The surface this binder covers is a patch of helices and one loop, with greasy stretches of alanine, leucine and isoleucine bordered by charge: several arginines on one side, a glutamate and an aspartate on the other. It belongs to a bacterial DNA-binding transcriptional regulator of the MarR family. The binder is a minibinder of 79 residues, and its first two helices do most of the work we discuss. Everything here, structures and outcomes alike, is computed rather than measured: a model predicts each complex, and each sequence change is judged by how convincing the predicted interface looks.

The target sequence: MTSTDATEPETHGSAAAERDPVEVVVGAARVFSAVTAESIAQAGDSVTLPQLRVLTLTATRGALSNGEIASALGVHISNASRLCERLVQAGLLARRDSPSDRRQVQLTITERGTQLLETVTDHRRAVFTEVLGLLPASQQAALSDALADFTRAADQVLRAPRAYLP

The starting binder: DDDDDDDDDEDRRYRRIQRRYRELKRELRRRLGPEDSRELALAVSAFFLAIYYYAGDAEEFEEAFDRLERFVRRILRRR

Structure prediction before any mutation:
Amino acid sequence: MTSTDATEPETHGSAAAERDPVEVVVGAARVFSAVTAESIAQAGDSVTLPQLRVLTLTATRGALSNGEIASALGVHISNASRLCERLVQAGLLARRDSPSDRRQVQLTITERGTQLLETVTDHRRAVFTEVLGLLPASQQAALSDALADFTRAADQVLRAPRAYLP
Amino acid sequence: DDDDDDDDDEDRRYRRIQRRYRELKRELRRRLGPEDSRELALAVSAFFLAIYYYAGDAEEFEEAFDRLERFVRRILRRR
């Protein structure tokens, strides 16, 4: 317990102290979140945030019922149903009926909905492309390998991803 | 018909909050030096995304954003 009373860390004066892998990952996560929020905000006048959540969900999971959308987003079924109806009227979602005798109406993203979602994801891609371009090519490759490994490890731990952010 | 008007009001709330968020970010960049504005802008973006993810409706989102905005503006008044 000898380190518990260290008043101020030498961490900012030492690069080795700043290389705590957990703190590096926590710091990077803040950057990833900020880039995502900025990309969403730049699209916000042309689309609302709830619309983006539904489009992202349907692009990721495919066809979903109103109940599945409400459950995934943590909103009341009536809110999800009204939102989906507006998205269908706007041509961003399409309703699908199957011929089975008891089936739920399912919602799928349309080509136009995919294009709208891509304006957000393309902006995010452009930002990360610029950031990576500031690194030497060897560091880009090393970072890519490390992040791919990190993602695989995280998938094993999380089991139930919350990847409904665009 | 009345339900349609309520939906339009909710969409207007979301769009207004999104504009307020962008304006807040611009003010941060204008009022603070590069290092200070970067750190605070990252925190504001993270909170905006969290509010976006967890709020159940436009009213709840607006209330959470109002608290965030007041906090940020208090920091800005301290110069």

The starting design has no confidently predicted placement on the target. Each round alters the running best, and a change is kept only if the prediction improves.

We begin on helix 2 of the binder with Tyr53Ala, which swaps a large aromatic for a small methyl group. No dependable contacts can be listed for Tyr53. How does predicted affinity change?

Result: Predicted affinity holds steady, and the starting design remains the running best. Ala53 has no reliable placement either, so the contacts cannot tell us what this position does.

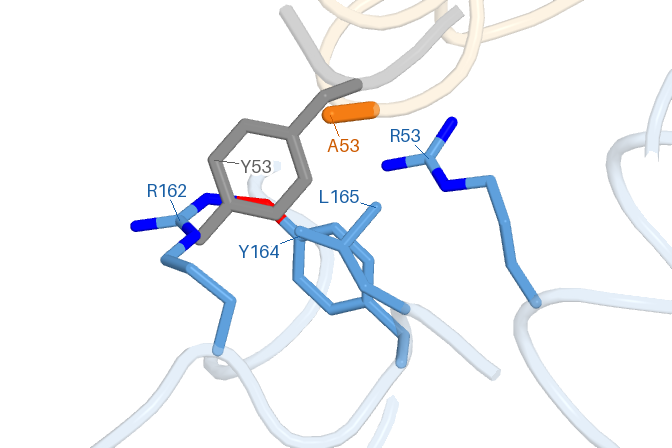
Tyr53Ala on the binder, with the old side chain gray, the new one orange, and target residues Arg53, Arg162, Tyr164 and Leu165 blue. The close-ups each come from a single predicted structure, whose polar contacts are dashed; the discussion ignores those that don't recur across predictions.

Now two mutations together on helix 2, Leu42Phe and Ser45Asn. Neither old residue has a trustworthy position against the target. Does the double variant bind more tightly than the running best?

Result: Yes, it is predicted to bind more tightly, and both mutations are carried forward. Binder Phe42 now lies against the target's Arg30, and binder Asn45 against the target's Ala37. Both new side chains are larger, which probably helps them reach the surface, but the round cannot divide the credit.

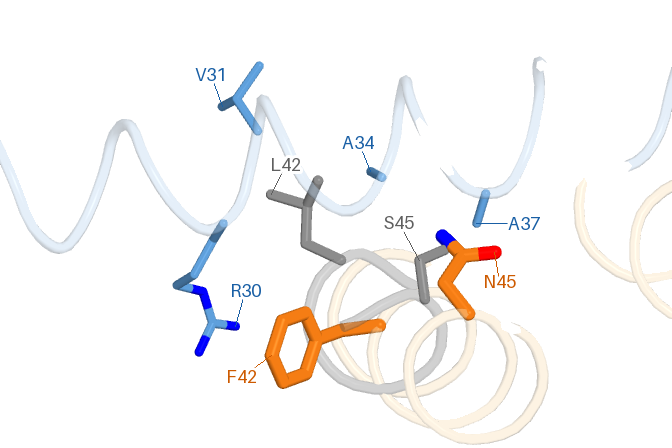
Leu42Phe and Ser45Asn on the binder, near target residues Arg30, Val31, Ala34 and Ala37.

Move to helix 1, with Asp7Leu and Arg15Lys. Binder Asp7 forms a salt bridge with the target's Arg82; binder Arg15 hydrogen-bonds to the backbone of the target's Asp45 and packs against Val47. Does this pair damage binding?

Result: It doesn't; predicted binding is stable, and the running best keeps Asp7 and Arg15. Leu7 finds no lasting partner, while Lys15 keeps the hydrogen bond and touches the target's Val47 and Thr48. Lysine preserves arginine's positive charge, a likely reason that half of the change is tolerated.

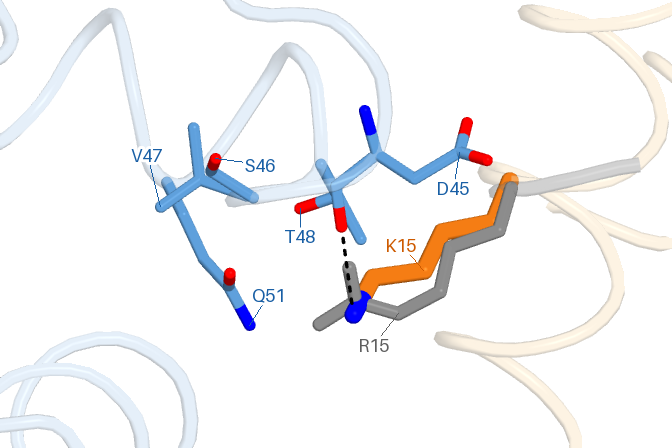
Arg15Lys on the binder, beside target loop residues Asp45, Ser46, Val47 and Thr48, with Gln51 nearby.

What does Arg26Ala, also on helix 1, do to the strength of the complex? The old arginine makes no steady contact with the target.

Result: It strengthens the complex, according to the prediction, and Ala26 joins the running best. The alanine touches nothing on the target either, so the contacts leave this gain unexplained.

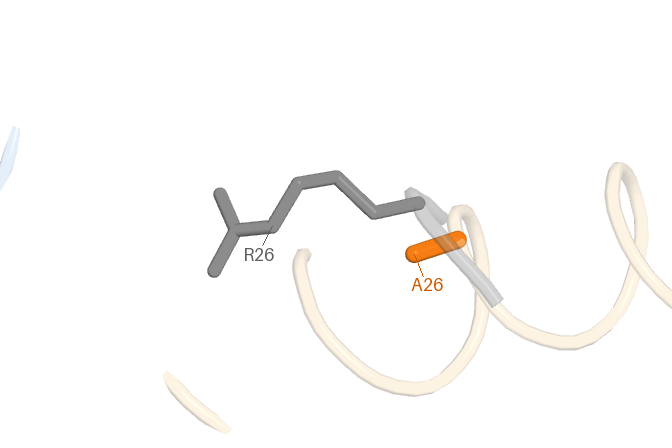
Arg26Ala on the binder, at a site with no target residue close enough to be drawn.

Next come Arg22Asn on helix 1 and Ile51Trp on helix 2. Binder Arg22 pairs with the target's Asp45, and binder Ile51 rests on the target's Leu49. Is the double variant an improvement or a regression?

Result: A regression, and a large one by prediction; the running best stands. The confident placement is lost, so there are no new contacts to read. Asparagine carries no charge to pair with Asp45, which may contribute, but the tryptophan could be equally responsible.

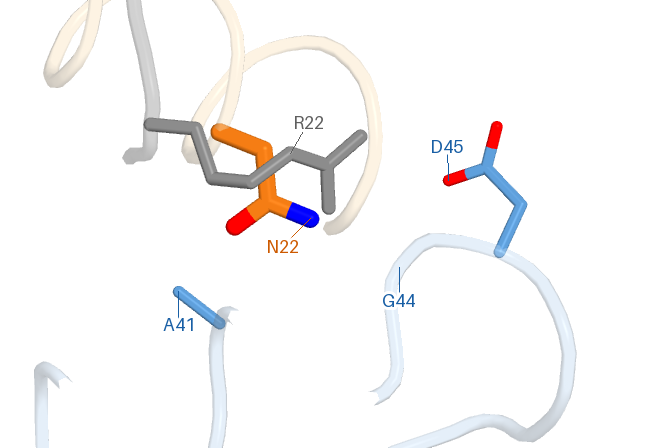
Arg22Asn on the binder, near target residues Ala41, Gly44 and Asp45.

Consider Arg15Leu with Tyr52Phe. Binder Arg15 hydrogen-bonds to the backbone of the target's Asp45 and packs on Val47 and Thr48. Binder Tyr52 packs on the target's Ile40, Leu52 and Arg53 and hydrogen-bonds to Thr56. Would the pair compromise the binder's hold?

Result: Yes, the predicted hold is weaker, and neither mutation is kept. Leu15 still packs on Asp45 and Thr48, and Phe52 moves onto Leu49, Pro50 and Arg53. Phenylalanine lacks tyrosine's hydroxyl, so losing the bond to Thr56 may matter; this round alone cannot say which mutation does the harm.

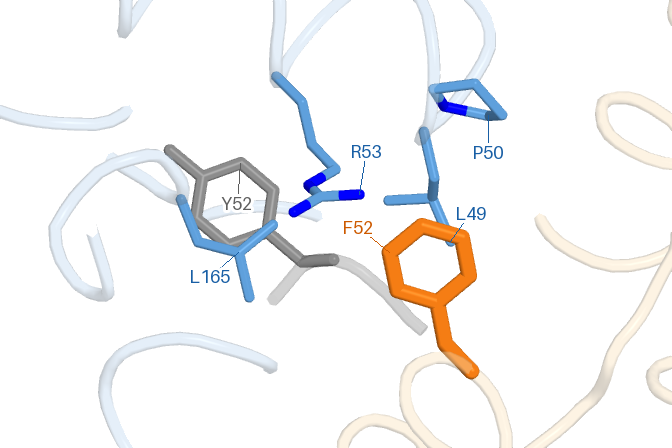
Tyr52Phe on the binder, with the old binder laid onto the new pose, near target residues Leu49, Pro50, Arg53 and Leu165.

What happens to predicted affinity with Leu49Val and Tyr53Phe, both on helix 2? Binder Leu49 sits against the target's Ser33, Thr36 and Ala37, while binder Tyr53 packs on Arg53.

Result: Predicted affinity falls sharply, so both old residues stay. Neither replacement has a confident placement. Valine is shorter than leucine and may fill the site less well, though Tyr53Phe shares the suspicion.

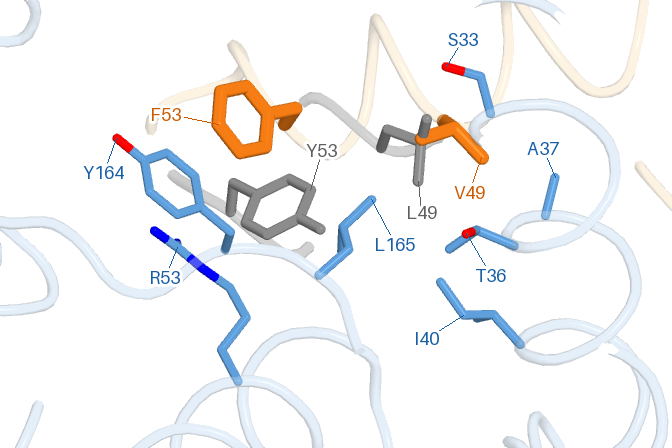
Leu49Val and Tyr53Phe on the binder, with target residues Ser33, Thr36, Ala37, Ile40, Arg53, Tyr164 and Leu165.

Back on helix 1, Glu10Arg reverses a charge. Binder Glu10 makes only marginal contact with the target's Arg82. Does the variant bind more tightly than the running best?

Result: No; predicted binding is far weaker, and Glu10 is retained. The variant has no confident pose. Placing a positive charge near Arg82 probably creates repulsion where there was mild attraction.

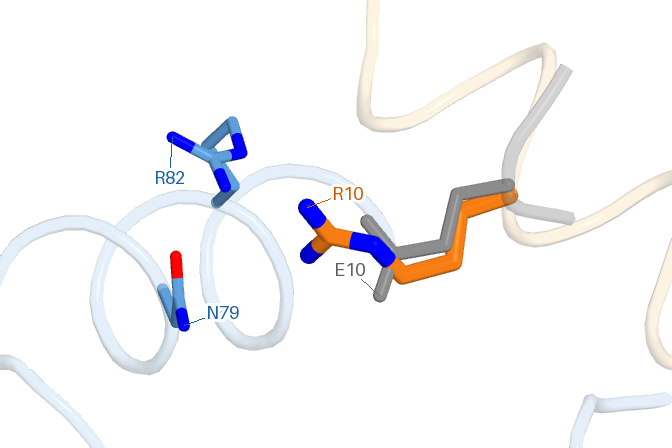
Glu10Arg on the binder, with the variant laid onto the earlier design's pose, near target residues Asn79 and Arg82.

One turn of thought further, take Asp11Gly with Leu49Met. Binder Asp11 packs on the target's Thr48 and forms a salt bridge with Arg86; binder Leu49 packs on Ser33, Thr36 and Ala37. Does this pair damage binding?

Result: It does; predicted binding suffers badly, and the running best is unchanged. No reliable contacts remain for either new residue. Glycine cannot replace the acid's charge, a plausible part of the loss, but the two effects are not separated.

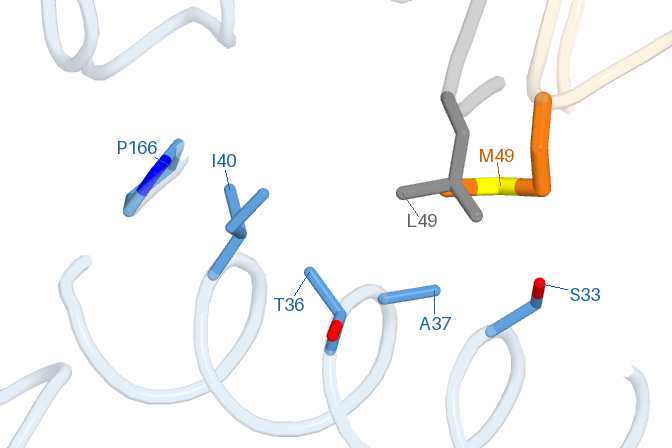
Leu49Met on the binder, near target residues Ser33, Thr36, Ala37, Ile40 and Pro166.

What does Arg29Ile do to the strength of the complex? On helix 1, binder Arg29 forms a salt bridge with the target's Glu38.

Result: It weakens the predicted complex greatly, and Arg29 stays. Ile29 has no steady target contact. Binder Asp7 gains a salt bridge with Arg86, but binder Arg15 loses Val47, Phe48 loses Ala41, and Tyr53 loses Arg53. An uncharged isoleucine cannot pair with Glu38, which probably contributes.

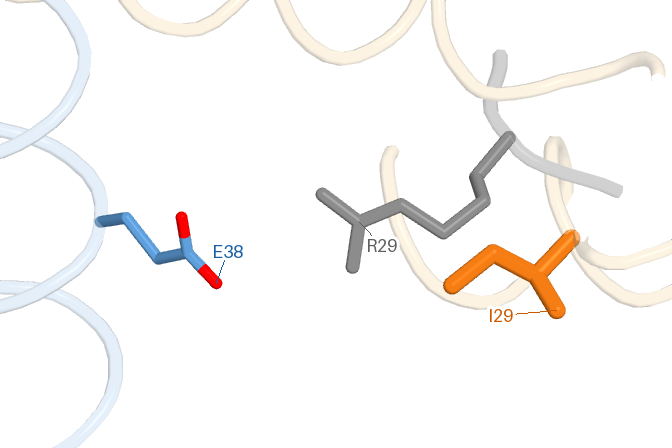
Arg29Ile on the binder, facing the target's Glu38.

Asp11 returns, this time alone, as Asp11Lys. The old side chain packs on the target's Thr48 and forms a salt bridge with Arg86. Is the variant an improvement or a regression?

Result: A regression, again large by prediction, and Asp11 is kept. The variant has no confident pose. Lysine brings a positive charge towards Arg86, so repulsion is the likely problem.

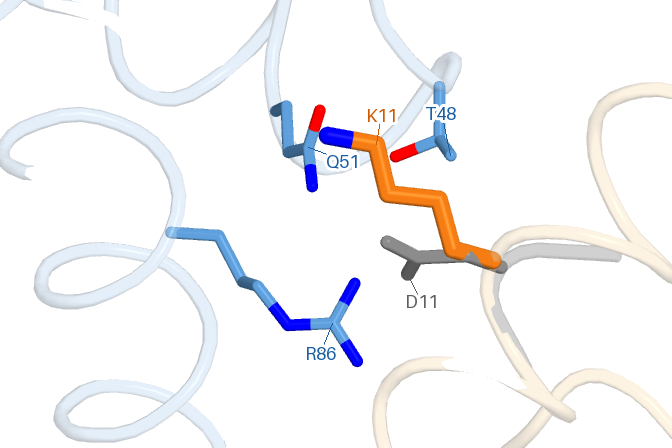
Asp11Lys on the binder, with the variant laid onto the earlier design's pose, near target residues Thr48, Gln51 and Arg86.

Now Arg15Leu on its own. The arginine hydrogen-bonds to the backbone of the target's Asp45 and packs on Val47 and Thr48. Would losing it compromise the hold?

Result: Unlikely; the predicted hold tightens, and Leu15 is carried forward. It packs on Asp45 and Thr48 without the hydrogen bond, so a nonpolar side chain seems to suffice here. Since the same mutation did worse alongside Tyr52Phe, that partner looks like the harmful half of the earlier pair.

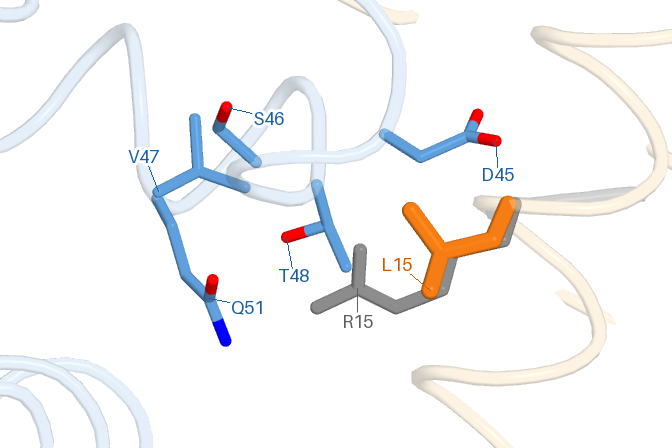
Arg15Leu on the binder, near target residues Asp45, Ser46, Val47, Thr48 and Gln51.

On helix 2, Ala43Asp introduces an acid where the alanine has no steady target contact. How does predicted affinity respond?

Result: Predicted affinity falls steeply, and Ala43 remains. Yet Asp43 does form a salt bridge with the target's Arg30. Elsewhere, binder Arg29 loses Glu38 and binder Phe48 loses Ala37 and Ile40; those losses may outweigh the new pairing.

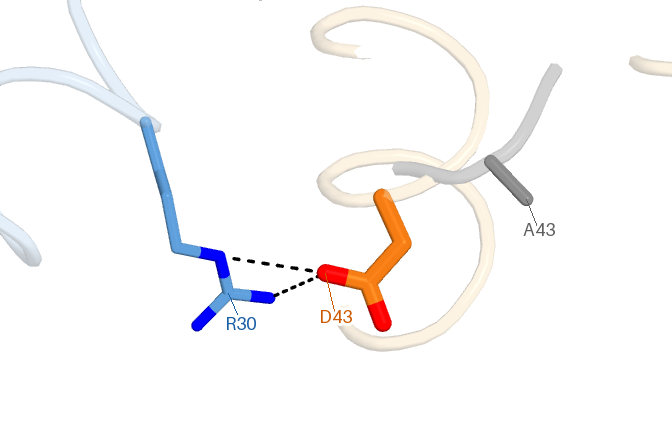
Ala43Asp on the binder, facing the target's Arg30.

Next, Tyr21His on helix 1 and Phe47Asp on helix 2. Binder Tyr21 packs on the target's Ala41; binder Phe47 has no steady contact. Does the double variant bind more tightly?

Result: Yes, tighter binding is predicted, and both mutations enter the running best. The pose shifts: His21 only grazes Ala37, while Asp47 forms a salt bridge with the target's Arg30. Binder Arg22 gains Ala41 and the backbone of Gly44, though Arg29 loses Glu38 and Glu39 loses Arg30. Opposite charges plausibly favor Asp47, but the pair's gain cannot be assigned to it alone.

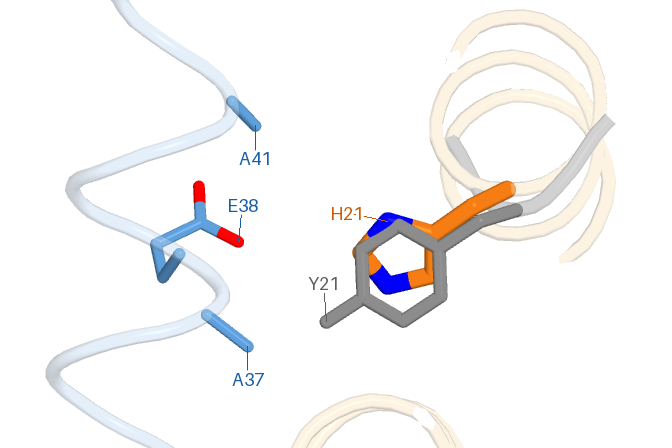
Tyr21His on the binder, near target residues Ala37, Glu38 and Ala41.

Does Asn45Phe damage binding? In the shifted pose, binder Asn45 packs on the target's Ala34 and Ala37 and hydrogen-bonds to Glu38.

Result: It does; predicted binding suffers severely, and Asn45 stays. Phe45 keeps only Ala34, even as binder Arg29 regains its salt bridge with Glu38. Phenylalanine's side chain cannot hydrogen-bond to Glu38 as asparagine's does, a likely part of the cost.

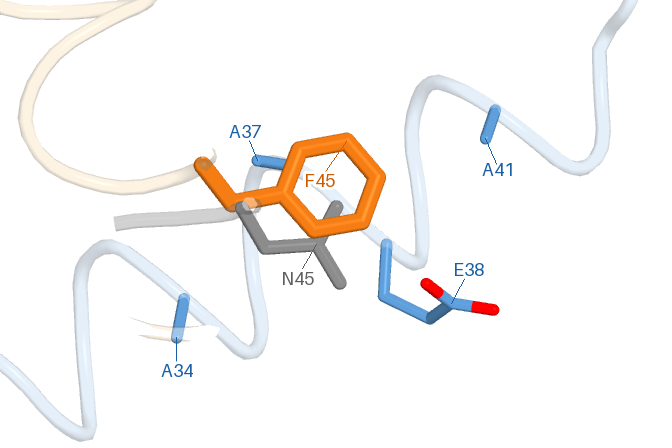
Asn45Phe on the binder, near target residues Ala34, Ala37, Glu38 and Ala41.

Finally, what do Gln18Arg and Asn45Leu do together? Binder Gln18 hydrogen-bonds to the backbone of the target's Val47 and Leu49 and packs on Thr48 and Leu49. Asn45 has the contacts just described.

Result: They weaken the predicted complex greatly, and neither is accepted. Both new residues lack a confident placement. Leucine also forfeits the polar link to Glu38, but Gln18Arg may share the blame.

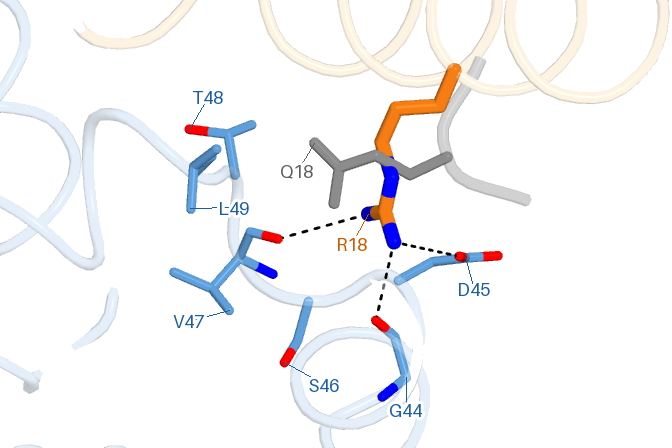
Gln18Arg on the binder, near target residues Gly44, Asp45, Ser46, Val47, Thr48 and Leu49.

The overall best is therefore the design carrying Leu42Phe, Ser45Asn, Arg26Ala, Arg15Leu, Tyr21His and Phe47Asp. It is predicted to be far better than the start, with a confident interface.

The final binder: DDDDDDDDDEDRRYLRIQRRHRELKAELRRRLGPEDSRELAFAVNADFLAIYYYAGDAEEFEEAFDRLERFVRRILRRR

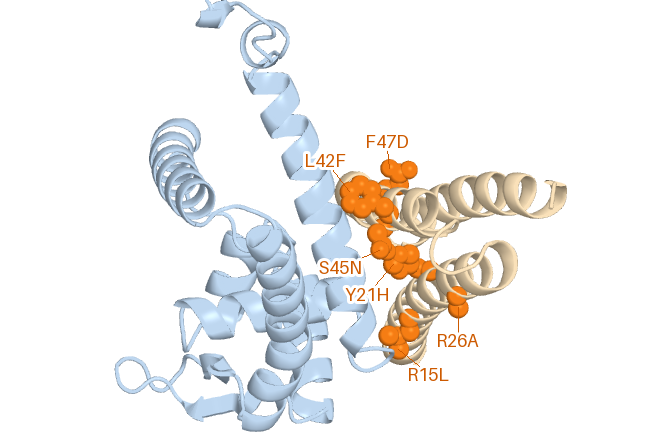
The whole final complex, with the target pale blue, the binder pale orange, and the side chains that differ from the start shown as orange spheres.

What does this target want from a binder? The predictions favor acids at the start of helix 1, where Asp7, Asp8, Glu10 and Asp11 face the target's Arg82 and Arg86. Positive charges at 10 and 11 are the clearest things to avoid; the case for Asp7 is weaker, since its loss alongside Arg15Lys changes little.

Further along, leucine suits position 15, and Gln18 reaches the loop backbone. Arg19 and Arg22 pair with the target's Asp45, though Arg22 is tested only with a partner mutation, as is Gln18.

On helix 2, the predictions favor Asn45, which combines packing with a hydrogen bond to Glu38; phenylalanine there is costly. Phe42 covers Val31 and Ala34, and Leu49 fills a largely nonpolar site, but both are judged only in pairs. Tyr52 appears preferable to phenylalanine. Asp47 meets Arg30, yet Asp43 makes the same pairing and fares badly, so an added salt bridge is no guarantee: where the charge sits, and what else moves, matter too.